Q: The target is thioredoxin from Lactobacillaceae: MKGGVHMAVLEVTDQNFADETGTGLTVTNFHATWCGSCQMMTPIISKLAEEMNGTVKFANMDMDQNPYVARYYGIKSLPTMLVRRDGKVVKIIVGVRSVSRLRAEIKQLE
The starting minibinder is: PRFERYERRFEELLEAGDEDEFLDLFLEYYDENVGDDDDDADDDNINDAYERFVRYMRRRYLRRAA

Predicted starting complex, target first:
């Protein structure tokens, strides 16, 4: 049952990343507790996940708790948004982005 | 882009308590002022800038409201 504010953004792990983000256009937001600016992305990702529900799947991933995917994709700076289409990387967005800028970057990839 | 374009919008969001929208507007403002002219390198700088900006706007709002 959807509430007024829908938190549709799944926290994925090394174990389920491939299954949860392997189909369609997906955005995985990598974060860690030592990353002060990563908190800025939480509401932005949530807002876009609601706006783009049904066309783009968003996920959050803690890279300290889940080091294998981050290492595989060479994620070194945070926050980083990994954009994949049917499991293939189409864009890596490094650094904090406003809703409008992130929306525009993702829209270019649709 | 100059802060004056954004000033009323920031004040309205602060008054309403819309913290998520305030942050998003700050990032839009920051991106227009430091986007292509600055590196993407140090996200701790943007977080520090945001904390200082929030403090500045809250003090400014309290002075005007008093």
């Amino acid at each position: 049952m959807k509430g007024g504010v829908h938190m549709a953004v799944l926290e994925v792990t090394d174990q389920n990343f491939a299954d949860e983000t392997g189909t369609g256009l997906t955005v995985t937001n990598f974060h860690a507790t030592w990353c002060g600016s990563c908190q800025m992305m939480t509401p932005i990702i949530s807002k876009l996940a609601e706006e783009m529900n049904g066309t783009v799947k968003f996920a959050n991933m803690d890279m300290d708790q889940n080091p294998y995917v981050a290492r595989y994709y060479g994620i070194k700076s945070l926050p980083t948004m990994l954009v994949r289409r049917d499991g293939k990387v189409v864009k890596i967005i490094v650094g904090v982005r406003s809703v409008s800028r992130l929306r525009a970057e993702i829209k270019q990839l649709e | 882009p100059r802060f004056e374009r954004y000033e009323r919008r920031f004040e309205e969001l602060l008054e309403a308590g819309d913290e998520d929208e305030f942050l998003d507007l700050f990032l839009e403002y920051y991106d227009e002022n430091v986007g292509d002219d600055d590196d993407d390198a140090d996200d701790d700088n943007i977080n520090d800038a945001y904390e200082r900006f929030v403090r500045y706007m809250r003090r400014r709002y309290l002075r005007r409201a008093a």

A: Every structure and binding outcome here is computed, not measured.

Q: What does Leu27Phe + Asp31Glu do? In the binder's second helix, Leu27 rests against the target's Val96 and Ser98, and Asp31 forms a salt bridge with its Arg101.

A: The variant ranks worse, with no reliable binding pose. The aromatic ring may be too bulky for the leucine's place, but this pair alone cannot assign blame.

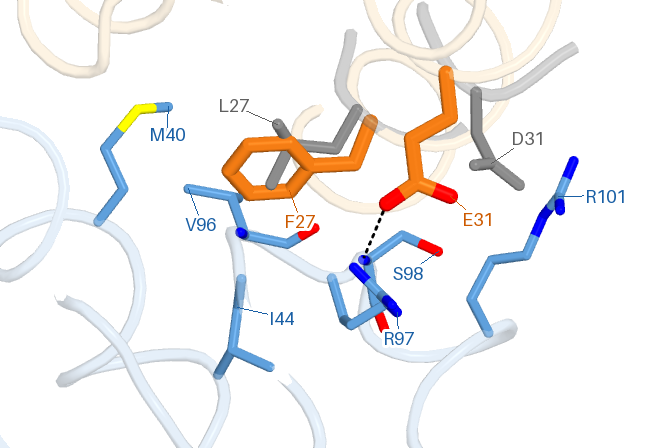
Leu27Phe + Asp31Glu near target Val96, Ser98 and Arg101, with old side chains gray, new ones orange and target residues blue. In every panel, a dashed line is a polar contact in that particular model; the text follows the consensus of the predictions, so the two can differ.

Q: And Glu19Asp + Asp31Glu? Glu19, in the same helix, has no steady target contact, while Asp31 pairs with the target's Arg101.

A: Predicted affinity is higher, making this the running best. Asp19 stays uninvolved. Glu31 gives up the salt bridge but still touches Arg101, and it hydrogen-bonds to the side chain and backbone of target Ser98. Its extra reach probably helps, although it is not tested alone. That also casts suspicion on Phe27 in the previous variant.

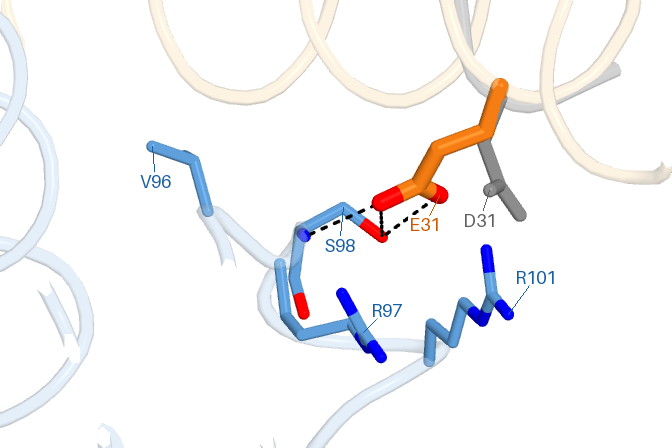
Asp31Glu beside target Ser98 and Arg101.

Q: What about Leu27Asp + Glu28Ile? Leu27 lies against target Val96 and Ser98, and neighboring Glu28 only grazes target Ser98 and Ser100.

A: This ranks far worse, and its placement is uncertain. Burying a charge where leucine meets a nonpolar surface is likely costly, though Ile28 may contribute.

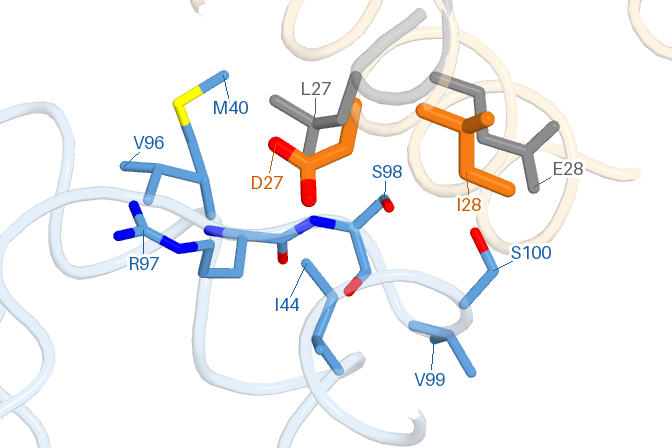
Leu27Asp + Glu28Ile near target Met40, Ile44, Val96 and Ser98.

Q: Next is Glu28Ser + Ile46Gln. Glu28 is peripheral, and Ile46, in the binder's third helix, contacts target Met40 and Val96.

A: The pair is predicted to impair binding greatly, leaving no dependable pose. A polar amide is plausibly a poor partner for those two hydrophobic residues, but neither swap is isolated.

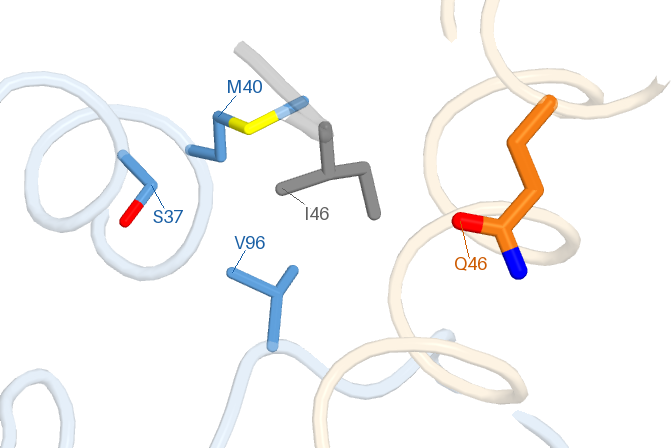
Ile46Gln near target Ser37, Met40 and Val96.

Q: How does Glu31Ala + Gly35Phe fare? Glu31 touches target Ser98 and Arg101, while Gly35, in the binder's loop, has no lasting contact.

A: It ranks far worse, with no convincing complex. Alanine cannot make glutamate's side-chain hydrogen bonds, and replacing glycine may also restrict the loop.

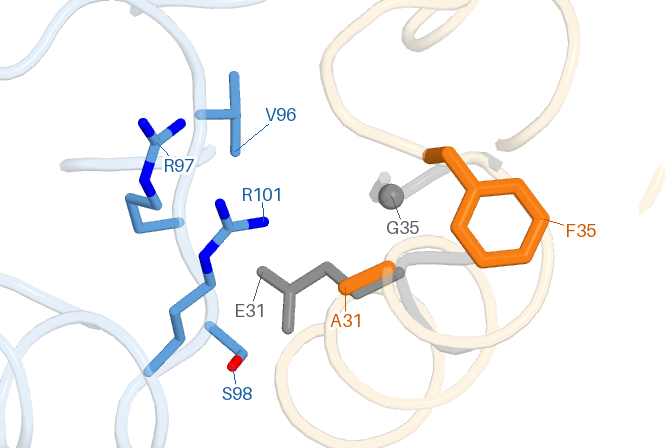
Glu31Ala + Gly35Phe near target Arg97, Ser98 and Arg101.

Q: What of Glu21Leu + Asp24Ser, both in the second helix? Glu21 forms a salt bridge with target Lys47, and Asp24 hydrogen-bonds to the backbone of target Val99.

A: Predicted affinity is much lower, and the pose becomes unreliable. Leucine cannot form the salt bridge and serine may be too short for the hydrogen bond, so two polar anchors could be lost together.

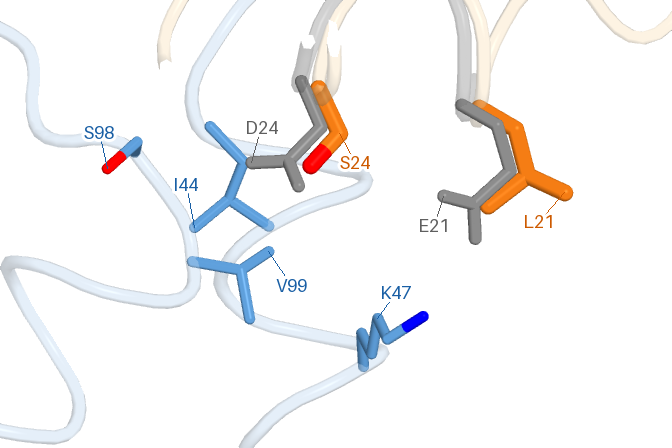
Glu21Leu + Asp24Ser near target Lys47 and Val99.

Q: And Asp24Gln + Ile46Val? Asp24 bonds to the target's Val99 backbone, and Ile46 sits against its Met40 and Val96.

A: The variant ranks far worse and has no trustworthy pose. Glutamine may overshoot the backbone partner, valine may underfill the hydrophobic contact, or both.

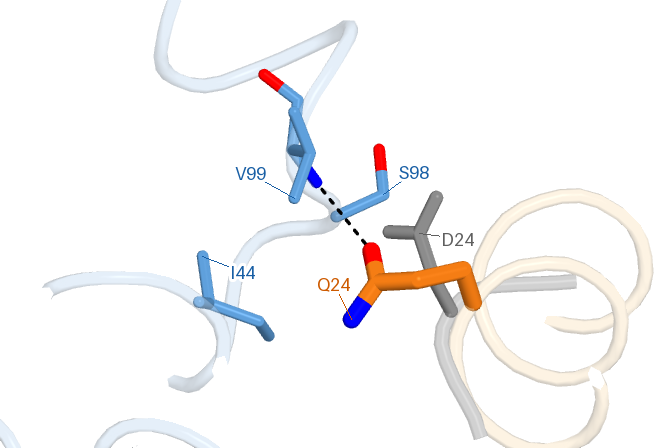
Asp24Gln near target Ile44, Ser98 and Val99.

Q: What does Leu23Phe do alone? This second-helix leucine leans on target Met40.

A: It is predicted to impair binding severely, and no clear pose emerges. Since both residues are hydrophobic, the likely problem is the ring's size or shape.

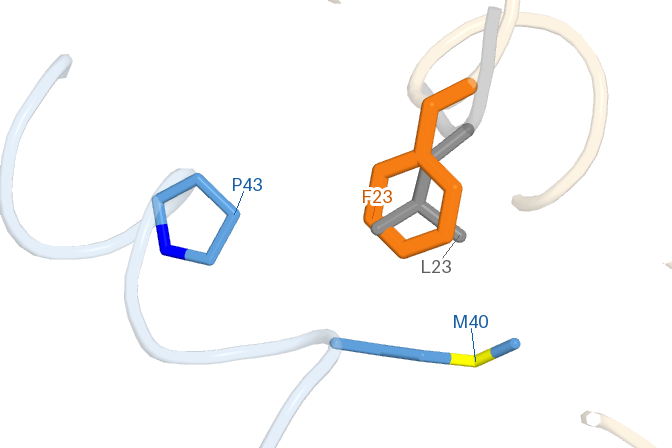
Leu23Phe beside target Met40 and Pro43.

Q: What about Asp36Pro + Asp39Gly? Both aspartates are in the binder's loop, and neither touches the target steadily.

A: This ranks far better and becomes the running best. The pose shifts. Pro36 settles against target Arg101, and Gly39 brushes target Ser77, Leu78, Val94 and Gly95. The binder's Asp37 now contacts target Gly95 and Val96, hydrogen-bonding to the Val96 backbone. Proline's rigidity, glycine's freedom to turn and less crowding of negative charges may together let the loop lie along the target.

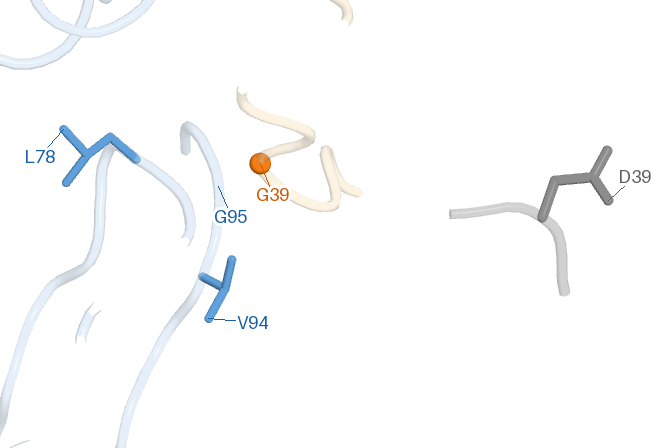
Asp39Gly near target Leu78, Val94 and Gly95.

Q: How about Asp24Gln + Ala41Val? Asp24 bonds to target Val99, and Ala41, in the third helix, has no stable target contact.

A: Predicted affinity is far lower, with no credible pose. Gln24 has now appeared in two such variants, which suggests it fits poorly, though each carries a second swap.

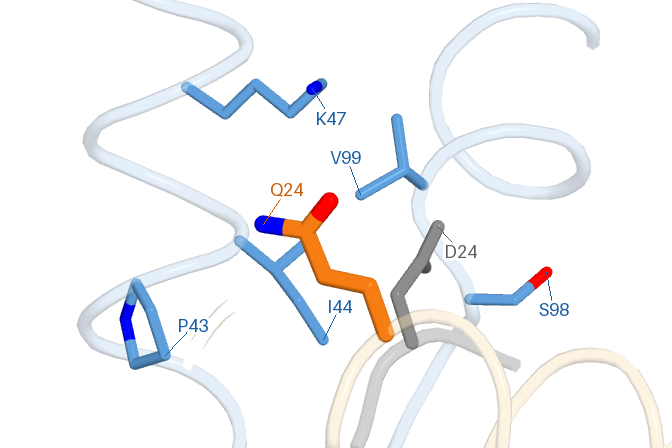
Asp24Gln near target Ile44, Lys47 and Val99.

Q: And Asp37Gly + Asp38Leu in the loop? Asp37 touches target Gly95 and Val96 and hydrogen-bonds with Val96 and Arg97. Asp38 just skims target Val94 and Gly95.

A: The pair ranks worse. Gly37 only grazes Arg97, and Leu38 finds no steady partner. The loop seems to loosen its hold, perhaps because leucine adds a hydrophobic group with nowhere to bury it.

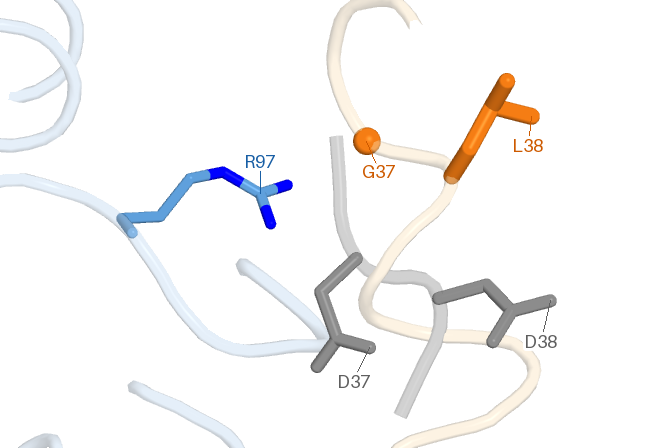
Asp37Gly + Asp38Leu near target Arg97.

Q: What if those same two aspartates change through Asp37Ile + Asp38Val?

A: That ranks far worse. Ile37 touches target Val96 and keeps the backbone bond to Arg97, but the Val96 hydrogen bond is gone and Val38 makes no steady contact. The binder's Glu31 also loses its Ser98 backbone bond, and Pro36 leaves Arg101. Two beta-branched residues may deny the loop the shape it needs.

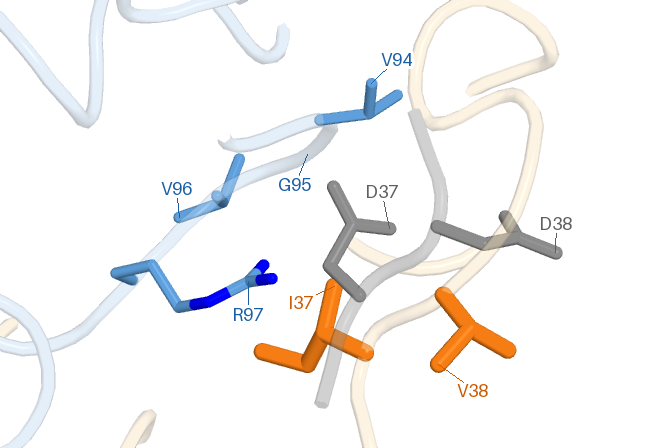
Asp37Ile + Asp38Val near target Val94, Gly95, Val96 and Arg97.

Q: What does Tyr50Arg do? Tyr50, in the third helix, lies against target Met40.

A: Binding is predicted to suffer greatly, and the pose is unresolved. Methionine packs well against aromatic rings, and a flexible, charged arginine probably cannot supply that surface.

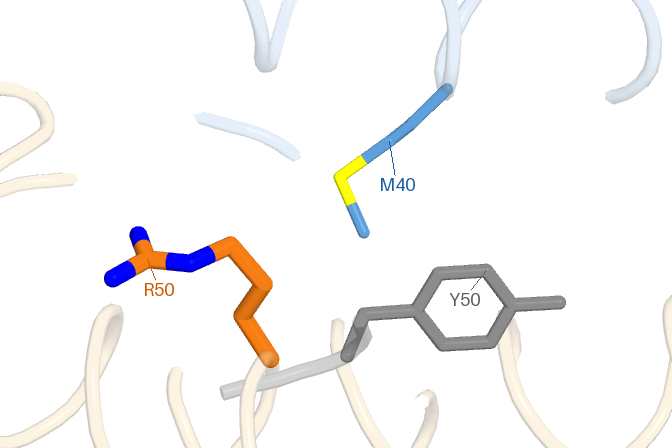
Tyr50Arg beside target Met40.

Q: And Asp20Glu + Asp44Glu? Asp20, in the second helix, touches target Pro43. Asp44, in the third, hydrogen-bonds to the backbone of target Gly36.

A: This variant ranks far worse. Glu20 keeps Pro43 and adds a hydrogen bond to target His6, but Glu44 loses the Gly36 bond, merely brushing it and target Trp34. The binder's Asp43 gains target Ser37, while its loop loses the Arg101 and Gly95 contacts and a Val96 hydrogen bond. The longer side chains may nudge the binder out of register.

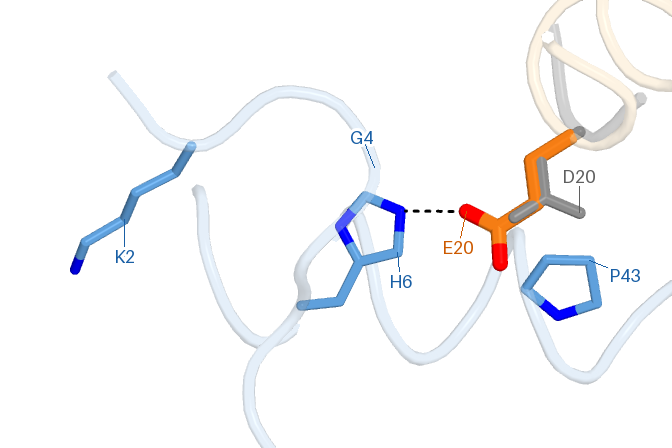
Asp20Glu near target His6 and Pro43.

Q: What about Asp37Gly by itself? Asp37 again starts against target Gly95, Val96 and Arg97.

A: It is predicted to improve binding and becomes the running best. Gly37 keeps the Arg97 bond and pairs backbone to backbone with Val96. The binder's Asp24, Pro36 and Asp43 gain contacts with target Ile44, Arg97 and Pro79, respectively, though Leu27 leaves target Val96 and Asn47 leaves target Gly36. Glycine probably lets the two main chains fit closely. This also implicates Leu38 in the earlier pairing.

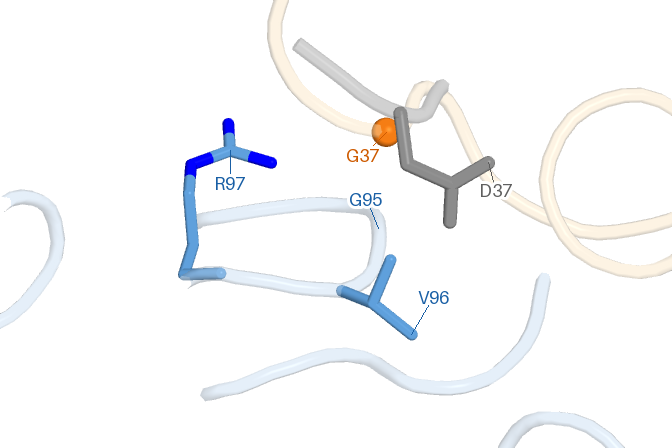
Asp37Gly beside target Gly95, Val96 and Arg97.

Q: How does Asp40Thr fare? This binder loop residue hydrogen-bonds to target Ser77 and to the backbone of target Leu78.

A: Predicted affinity is lower. Thr40 holds no steady contact. The binder's Leu27 regains target Val96, but Ile46 loses it, and Asp43 loses target Pro79. Threonine likely cannot reproduce the carboxylate's hydrogen bonds, releasing this end of the loop.

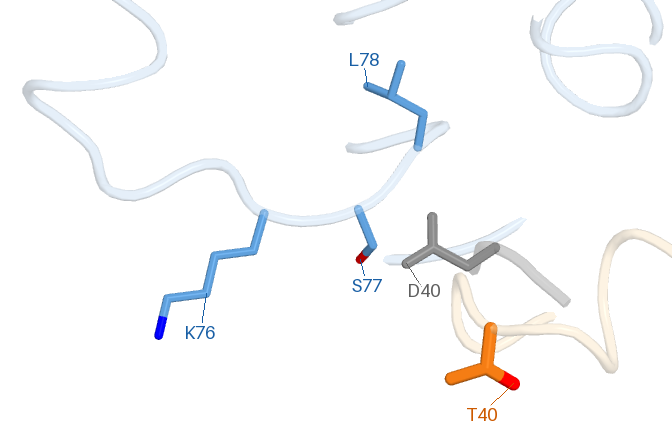
Asp40Thr near target Lys76, Ser77 and Leu78.

Q: And Asp24Asn + Asn47Met? Asp24 touches target Ile44 and bonds to the Val99 backbone. Asn47, in the third helix, contacts target Ser37 and Met40.

A: The ranking is about the same, so the running best stays. Asn24 keeps the Val99 bond but not the Ile44 contact. Met47 keeps both partners and adds target Gly36, with no evident net benefit.

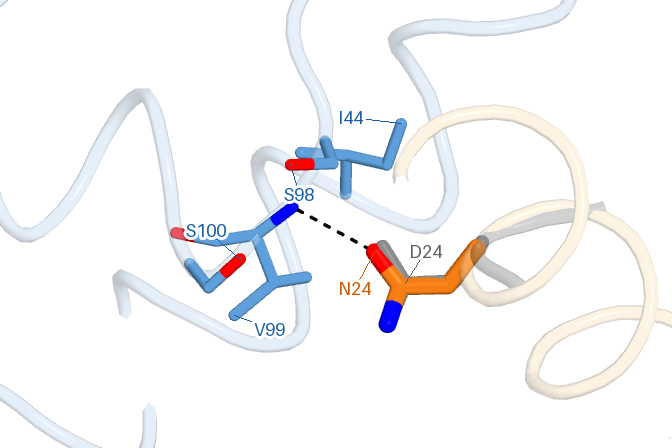
Asp24Asn near target Ile44, Ser98 and Val99.

Q: What does Asp24Asn do alone, at that same contact with target Ile44 and Val99?

A: Predicted binding is essentially unchanged, and Asp24 is retained. Asn24 preserves the Val99 hydrogen bond, although both it and the binder's Leu27 lose Ile44. Considering the serine and glutamine variants too, length and shape seem to matter more here than charge.

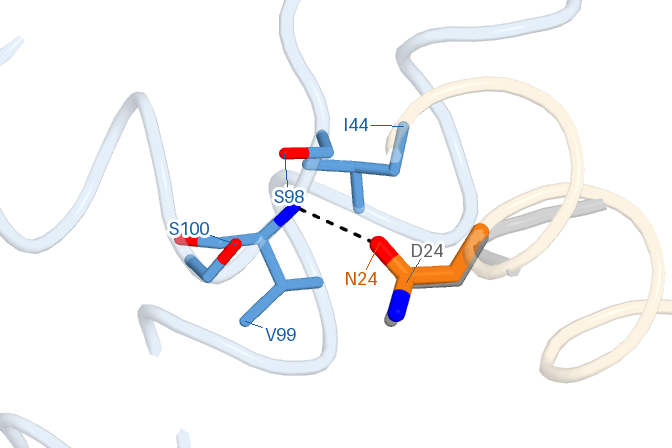
Asp24Asn beside target Ile44, Val99 and Ser100.

Q: Which design is best overall?

A: The one carrying Glu19Asp + Asp31Glu + Asp36Pro + Asp37Gly + Asp39Gly. It ranks far better than the start and has a confidently predicted interface: PRFERYERRFEELLEAGDDDEFLDLFLEYYEENVGPGDGDADDDNINDAYERFVRYMRRRYLRRAA

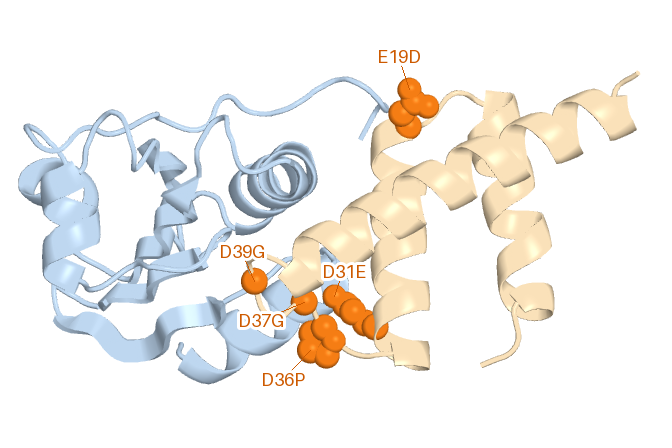
The final complex, with the target pale blue, the binder pale orange and side chains that differ from the start as orange spheres.

Q: What does this target want from a binder?

A: The predictions favor a closely fitted nonpolar cover over the target's Met40, Ile44 and Val96, supplied by the binder's Leu23, Leu27, Ile46 and Tyr50. Around it, they favor polar groups of the right reach: Glu21 for target Lys47, aspartate or asparagine at 24 for the Val99 backbone, Glu31 for Ser98, and Asp40 for Ser77 and Leu78. In the binder's loop, they favor Pro36 and Gly39 together, plus Gly37 to meet the target's Val96 and Arg97 through the backbone.

They disfavor phenylalanine at binder position 23, arginine at 50 and threonine at 40. With less certainty, because the swaps come in pairs, they also argue against aromatic or charged residues at 27, glutamine at 24 or 46, hydrophobic residues at 38, and lengthening Asp20 and Asp44 together.